# Designing a minibinder for a BFN domain-containing protein

Our target is a BFN domain-containing protein from Planctomycetota.

Target sequence: MLVPVNISRLLIREMADSQFVTLQEVEGSRSFPIAIGLNEAFAIERRMNGTVPPRPQTHDLLDSILASMDAKLVRIEIHDLDAGTFHARLVLEHEGRSITVDSRPSDALALGVASDTPVFVEDAVIEEAGSVASSSDGGGPSESPGFDEDLDEDDSEFQ

Starting binder: SLVEDVKKQLGLTDPQDIKDIEEFLEFFEELVGKGDRPEDEKNQPVRFYLIDPKTGKIAKSYRLILRLKQ

Predicted complex (target, then binder):
């Protein structure tokens, strides 16, 4: 069963190998993070803001290719989590026919954010993603309203 | 603490903003601590975005430096 989700958070750390995008149920409380690459995270950020680069970048070029072929991106489906890797597909419409194209979630999201393309996740995928996150790293999230918690960490001066 | 450091850097006073950052820091430490890098003990510049689910646009953005370990 496909469940509608939206991007709720984007985390970019230029000095790190992985960036994170969080998907959140539209009509529910479940969410899960996906590790993505830096280039794809920048594409998501830029295209979400509607910023147009002076020359088309990869995901802008993909939009232009679809438009030139009279194909429409109808929805994105995140349909499998296999050995820690999320799998997505683009669902296109061309001449009244439905076409599916395999994709990384990062590329699918980068492509879809510019046109508010609906995103769906299989219920089993979001359930599995939540289960692994809560069991693998020790202490789960507190149920308390938590903003009064104080983390003991040194401040540093910044430039 | 990370929470106090972030409050100071960003000038946060709204309780909802503070709650959002606290939840982010819990996720951040869970995600990052699992995949250690050679630079784990360095200050990390971070961009953090909250997206409005109704508009699909960035509702809030934070640029901060996180110190995960001394």
């Amino acid at each position: 069963m496909l469940v509608p989700v939206n991007i709720s958070r984007l985390l970019i750390r230029e000095m790190a190998d992985s960036q994170f995008v969080t998907l959140q149920e539209v009509e529910g409380s479940r969410s899960f993070p996906i590790a993505i690459g830096l280039n794809e995270a920048f594409a998501i950020e830029r295209r979400m803001n509607g910023t147009v680069p002076p020359r088309p970048q990869t995901h802008d070029l993909l939009d232009s290719i679809l438009a030139s072929m009279d194909a429409k991106l109808v929805r994105i489906e995140i349909h499998d989590l296999d050995a820690g890797t999320f799998h997505a597909r683009l669902v296109l419409e061309h001449e009244g026919r439905s076409i599916t194209v395999d994709s990384r979630p990062s590329d699918a999201l980068a492509l879809g954010v510019a046109s508010d393309t609906p995103v769906f996740v299989e219920d089993a995928v979001i359930e599995e993603a939540g289960s692994v996150a809560s069991s693998s790293d020790g202490g789960g999230p507190s149920e308390s309203p938590g903003f009064d918690e104080d983390l003991d960490e040194d401040d540093s001066e910044f430039q | 603490s990370l929470v106090e450091d972030v409050k100071k850097q960003l000038g946060l006073t709204d309780p909802q903003d503070i709650k959002d950052i606290e939840e982010f820091l819990e996720f951040f430490e869970e995600l990052v601590g699992k995949g250690d890098r050679p630079e784990d003990e360095k200050n990390q510049p971070v961009r953090f975005y909250l997206i409005d689910p109704k508009t699909g646009k960035i509702a809030k953005s934070y640029r901060l430096i996180l110190r995960l370990k001394q």

All the structures and effects we discuss are computed predictions rather than measurements, and real binding may differ.

## The binder's strand and the loop leading into it

We begin with glutamine 44 to glutamate and phenylalanine 48 to leucine, a change that seems to help predicted binding. In the binder's loop, Gln44 only grazes target Arg13, whereas Glu44 lies against it and forms a salt bridge. On the strand, Leu48 has less contact with target Arg9 than the phenylalanine does. The binder shifts, bringing Val46 onto target Leu11 and breaking Glu23's salt bridge to target Arg9.

The new charge pair plausibly contributes, though we cannot separate the substitutions. This variant becomes the parent sequence, the design we build on and compare against.

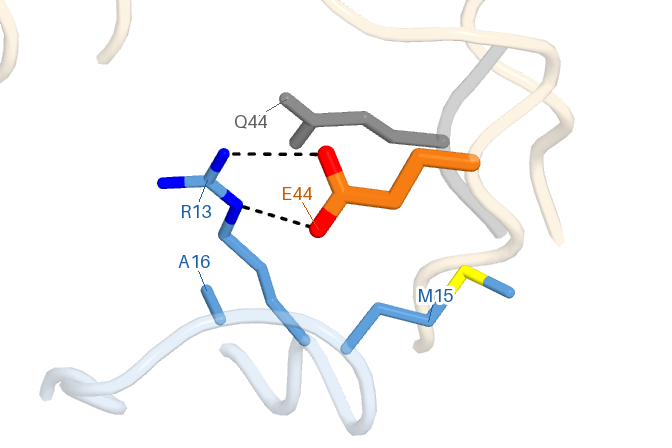
Glutamine 44 to glutamate beside target Arg13, Met15 and Ala16, with the old side chain gray, the new one orange and target residues blue. Here and below, any dashes link polar atoms that lie close in one sampled model; the text goes by what most predictions agree on, which may be fewer bonds.

## The face of the second helix

Judged against the parent sequence, phenylalanine 27 to glutamate with phenylalanine 28 to glutamine confers diminished predicted binding. In the parent, Phe27 rests on target Arg9 and Pro33, and Phe28 on target Leu11 and Arg13. Glu27 gains a salt bridge to that Arg9, but Gln28 hardly reaches Leu11. A charge pair apparently cannot replace two aromatic surfaces, and we keep the parent.

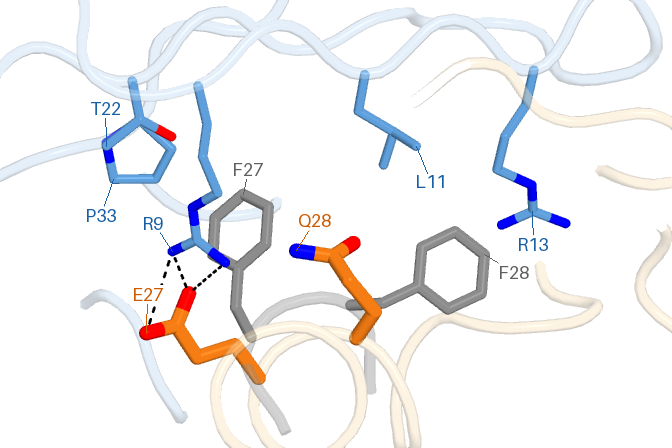
Phenylalanine 27 to glutamate and phenylalanine 28 to glutamine, with target Arg9, Leu11, Arg13 and Pro33.

For phenylalanine 27 to leucine with lysine 57 to valine, the prediction is essentially unaltered binding. Leu27 touches the target only lightly, and loop position 57 loses a marginal contact with target Met48. Salt bridges from binder Glu23 and Arg47 to target Arg9 and Glu45, respectively, may compensate. Neither substitution is kept.

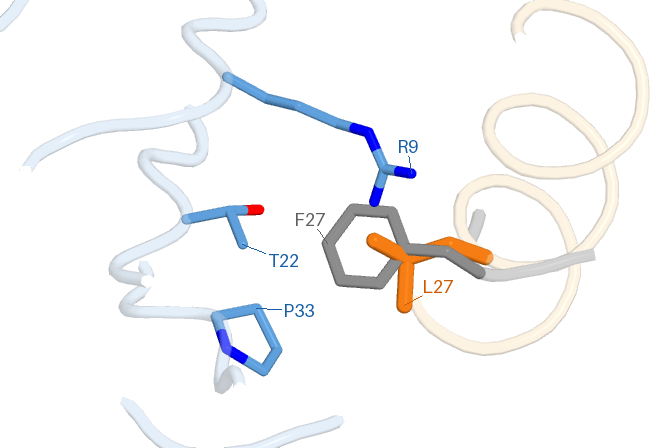
Phenylalanine 27 to leucine, with target Arg9, Thr22 and Pro33.

Once we change leucine 31 to glutamine and leucine 48 to glutamate, the modelled interaction is undermined. Glu48 pairs with target Arg9, but Gln31 gives up the leucine's packing against target Phe20 and Pro33, and both neighboring binder phenylalanines, 27 and 28, lose contacts. This nonpolar patch probably needs a nonpolar partner, and the parent stays.

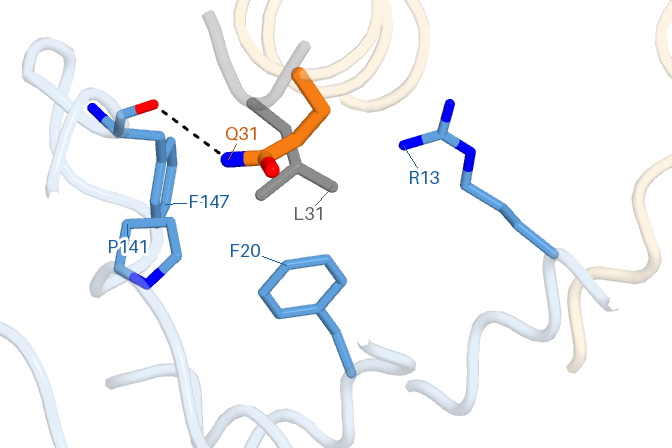
Leucine 31 to glutamine near target Arg13 and Phe20, with the old binder laid onto the new pose.

## The paired strands and their surroundings

Consider arginine 47 to lysine with isoleucine 58 to tyrosine. Relative to the parent sequence, predicted affinity is about the same. Lys47 keeps the backbone hydrogen bond to target Ile12 and trades a salt bridge with target Glu14 for one with Glu45, suggesting that either positive side chain can serve. In the loop, Tyr58 loses the isoleucine's contact with target Met48. We carry neither forward.

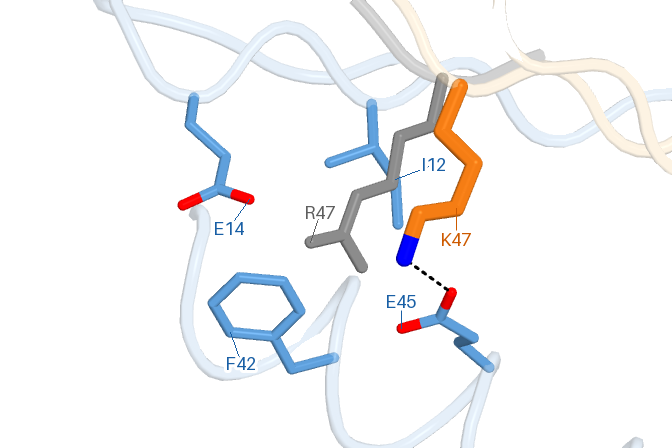
Arginine 47 to lysine, with target Ile12, Glu14, Phe42 and Glu45.

What phenylalanine 27 to serine and leucine 48 to alanine produce is weaker predicted binding. Ser27 merely brushes target Arg9 and no longer covers Pro33, while Ala48, like the leucine, makes only light contact. Lost hydrophobic bulk is a reasonable explanation, fitting the results with glutamate and leucine at 27. The parent stands.

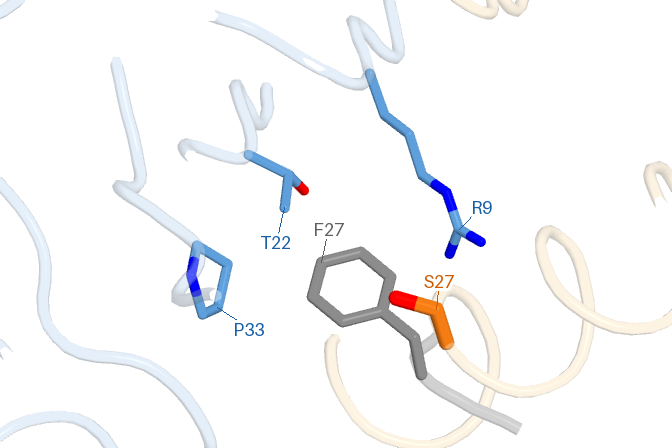
Phenylalanine 27 to serine, with target Arg9, Thr22 and Pro33.

Changing valine 46 to threonine and glycine 56 to phenylalanine seems to hurt predicted binding. Thr46 stays against target Arg13 but loses Leu11, perhaps because a hydroxyl suits that leucine less than a methyl does. Phe56 reaches target Asn6, although replacing glycine could also strain the loop. We drop both.

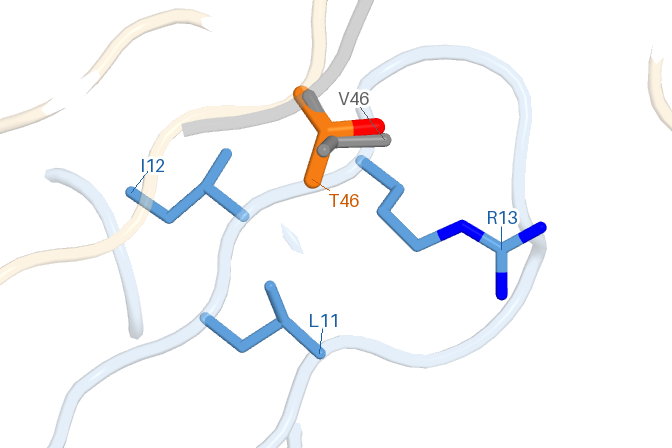
Valine 46 to threonine, with target Leu11, Ile12 and Arg13.

Compared with the parent sequence, glutamate 44 to aspartate with leucine 48 to phenylalanine gives diminished computed binding. Asp44 preserves the salt bridge to target Arg13. Phe48 again leans on target Arg9, and binder Val46 loses target Leu11. This mirrors our first variant and hints that leucine at 48, which we retain, lets the strand sit better.

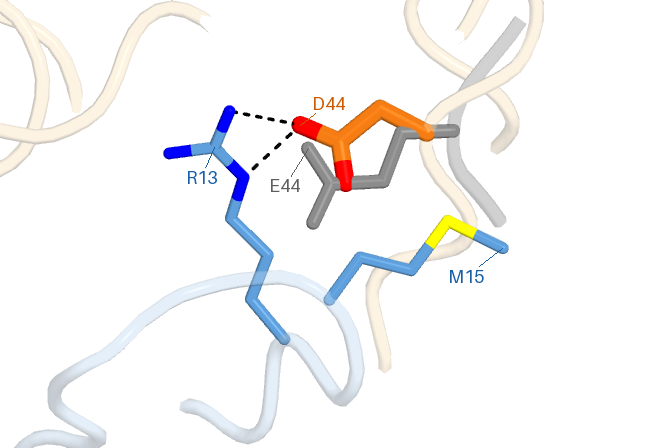
Glutamate 44 to aspartate near target Arg13 and Met15, with the old binder laid onto the new pose.

For leucine 48 to methionine with tyrosine 49 to arginine, the prediction is severely impaired binding. The parent's Tyr49 makes a backbone hydrogen bond to target Leu10 and nestles against target Leu10, Ile12 and Glu45. Arginine may suit that partly nonpolar site poorly, but the variant cannot be placed reliably, so we have no new contacts to interpret. We set it aside.

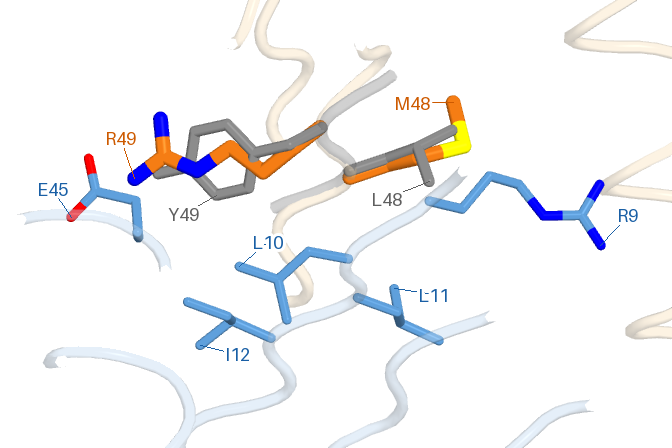
Leucine 48 to methionine and tyrosine 49 to arginine near target Leu10, Ile12 and Glu45, with the variant laid onto the earlier pose.

Once we change arginine 47 to histidine and leucine 48 to isoleucine, the modelled interaction is badly undermined. His47 keeps the backbone bond to target Ile12 but loses the salt bridge to target Glu14, while Ile48 makes only glancing contact. Unlike lysine, histidine is mostly neutral, so the missing charge is a likely contributor. Neither is kept.

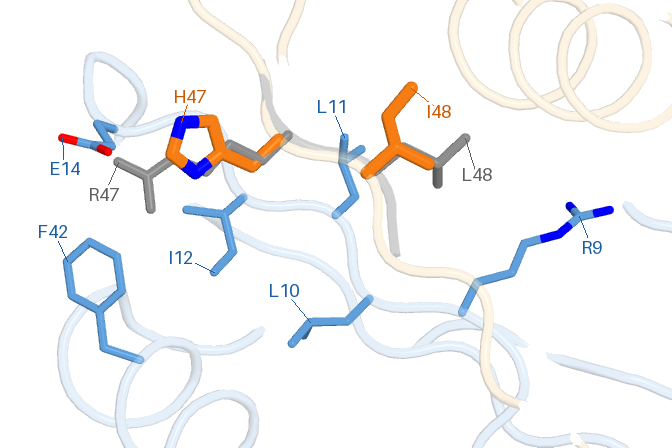
Arginine 47 to histidine and leucine 48 to isoleucine, with target Leu10, Leu11, Ile12 and Glu14.

Now take tyrosine 49 to leucine with leucine 50 to proline. Expected affinity falls below the parent's. Leu49 keeps the tyrosine's partners, but Pro50 largely loses the packing against target Arg9. Proline also fits strands poorly, which may add to the cost. We stay with the parent.

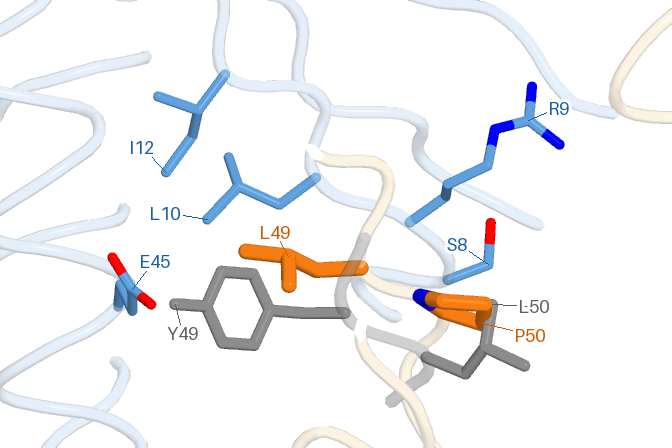
Tyrosine 49 to leucine and leucine 50 to proline, with target Ser8, Arg9, Leu10, Ile12 and Glu45.

What glutamate 44 to arginine and tyrosine 49 to methionine produce is weaker modelled binding. Met49 retains the tyrosine's contacts, whereas Arg44 loses the salt bridge to target Arg13 and settles on target Met15. The charge reversal is the more obvious suspect, and we discard both.

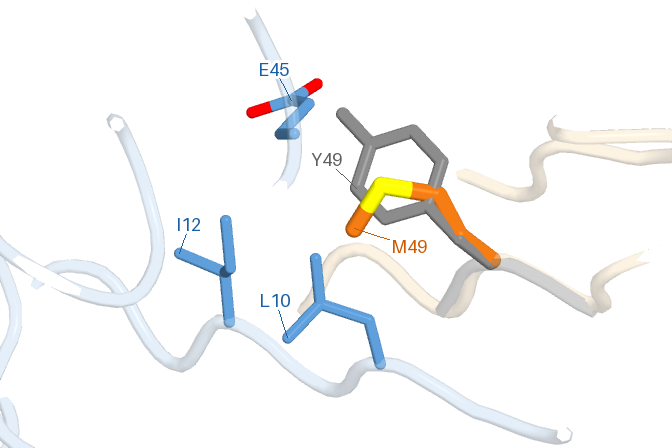
Tyrosine 49 to methionine, with target Leu10, Ile12 and Glu45.

## The loops and helix around the target's Arg13

The change of glutamate 44 to lysine with glycine 56 to alanine seems to hurt predicted binding. Lys44 finds no lasting partner, and Ala56 only skims target Met48 and Asp116. As with arginine, a positive residue at 44 forfeits the pairing with target Arg13, which plausibly explains the decline. The parent is unchanged.

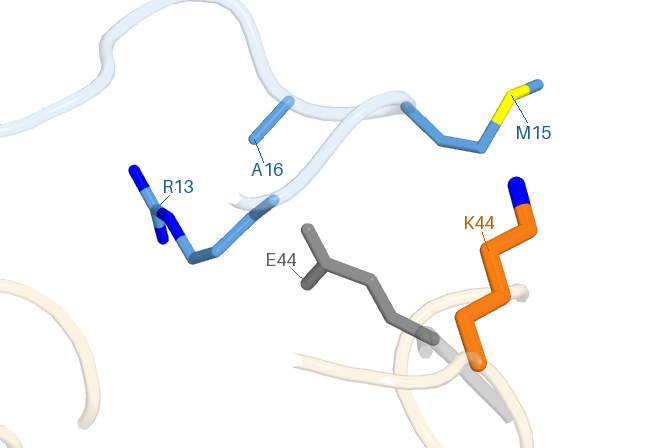
Glutamate 44 to lysine, with target Arg13, Met15 and Ala16.

Judged against the parent sequence, glycine 35 to aspartate with lysine 42 to arginine confers improved predicted binding. Neither loop position holds a steady target contact before or after, so the effect appears indirect. The binder repositions: its Asp36 takes over the salt bridge to target Arg13 from Glu44, and its Arg37 meets target Met15 and Ala16. Both substitutions join the parent sequence.

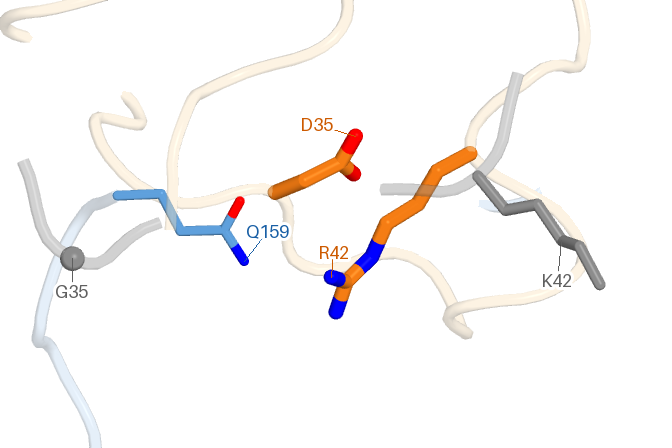
Glycine 35 to aspartate and lysine 42 to arginine, with target Gln159 and the old binder laid onto the new pose.

For lysine 34 to valine with aspartate 36 to tyrosine, the prediction is greatly impaired binding. Position 34 stays off the interface, but Tyr36 loses the salt bridge to target Arg13, and binder Arg37 leaves target Met15 and Ala16. Binder Glu44 regains its bridge without rescuing the design, suggesting that this loop now relies on Asp36. We keep the parent.

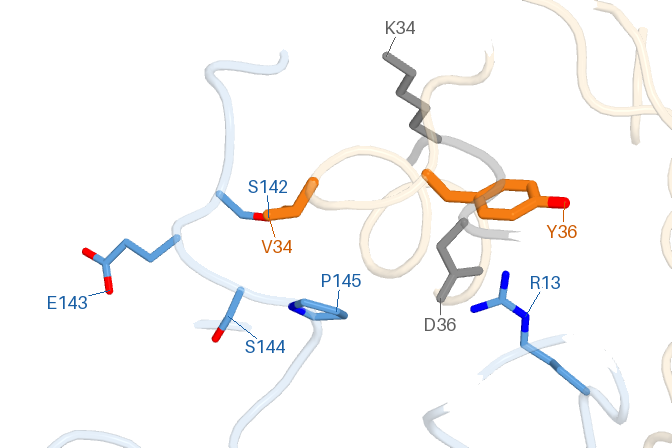
Lysine 34 to valine and aspartate 36 to tyrosine near target Arg13 and Pro145, with the old binder laid onto the new pose.

Once we change phenylalanine 28 to tyrosine and valine 32 to phenylalanine, the modelled interaction is strengthened. On the helix, Tyr28 keeps a ring against target Leu11 and forms a hydrogen bond to target Arg13. Where Val32 meets only target Phe20, Phe32 also reaches target Arg13 and Pro145. Together these gains seem to outweigh contacts lost by binder Leu31 and Arg37, and we keep both substitutions.

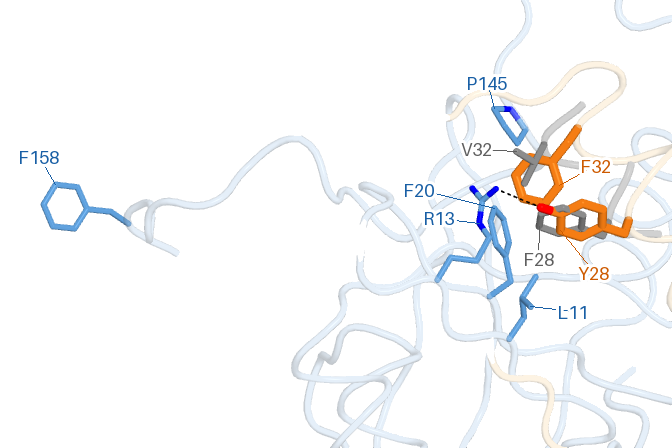
Phenylalanine 28 to tyrosine and valine 32 to phenylalanine, with target Leu11, Arg13, Phe20 and Pro145.

## The whole interface

That variant is our best overall, with predicted binding far better than at the start. It carries Tyr28, Phe32, Asp35, Arg42, Glu44 and Leu48.

Final binder: SLVEDVKKQLGLTDPQDIKDIEEFLEFYEELFGKDDRPEDERNEPVRLYLIDPKTGKIAKSYRLILRLKQ

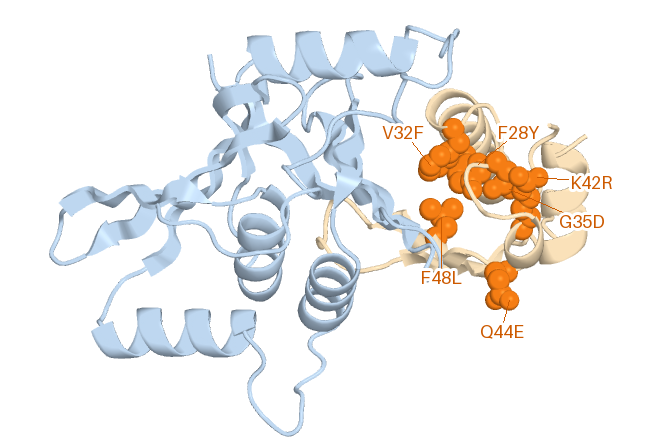
The final complex, with the target pale blue, the binder pale orange and side chains that differ from the start as orange spheres.

So what does this target want? Because substitutions come in pairs, preferences at single positions remain inferences. The predictions favor a binder strand whose residues 47, 49 and 51 bond to the backbone of target Ile12, Leu10 and Ser8. Along it they favor valine at 46, a positive charge at 47, leucine at 48 and 50, and tyrosine at 49. Ile51 packs broadly but is never varied.

On the helix, they favor substantial hydrophobic residues at 27 and 31 and aromatics at 28 and 32, covering target Arg9, Leu11, Phe20 and Pro33. They also favor an acidic loop partner for target Arg13, first Glu44 and ultimately Asp36. They argue against small or strongly polar replacements on that helix face, a positive charge at 44 and proline in the strand, and most strongly against the variants that lose Asp36, neutralize position 47 or put arginine at 49.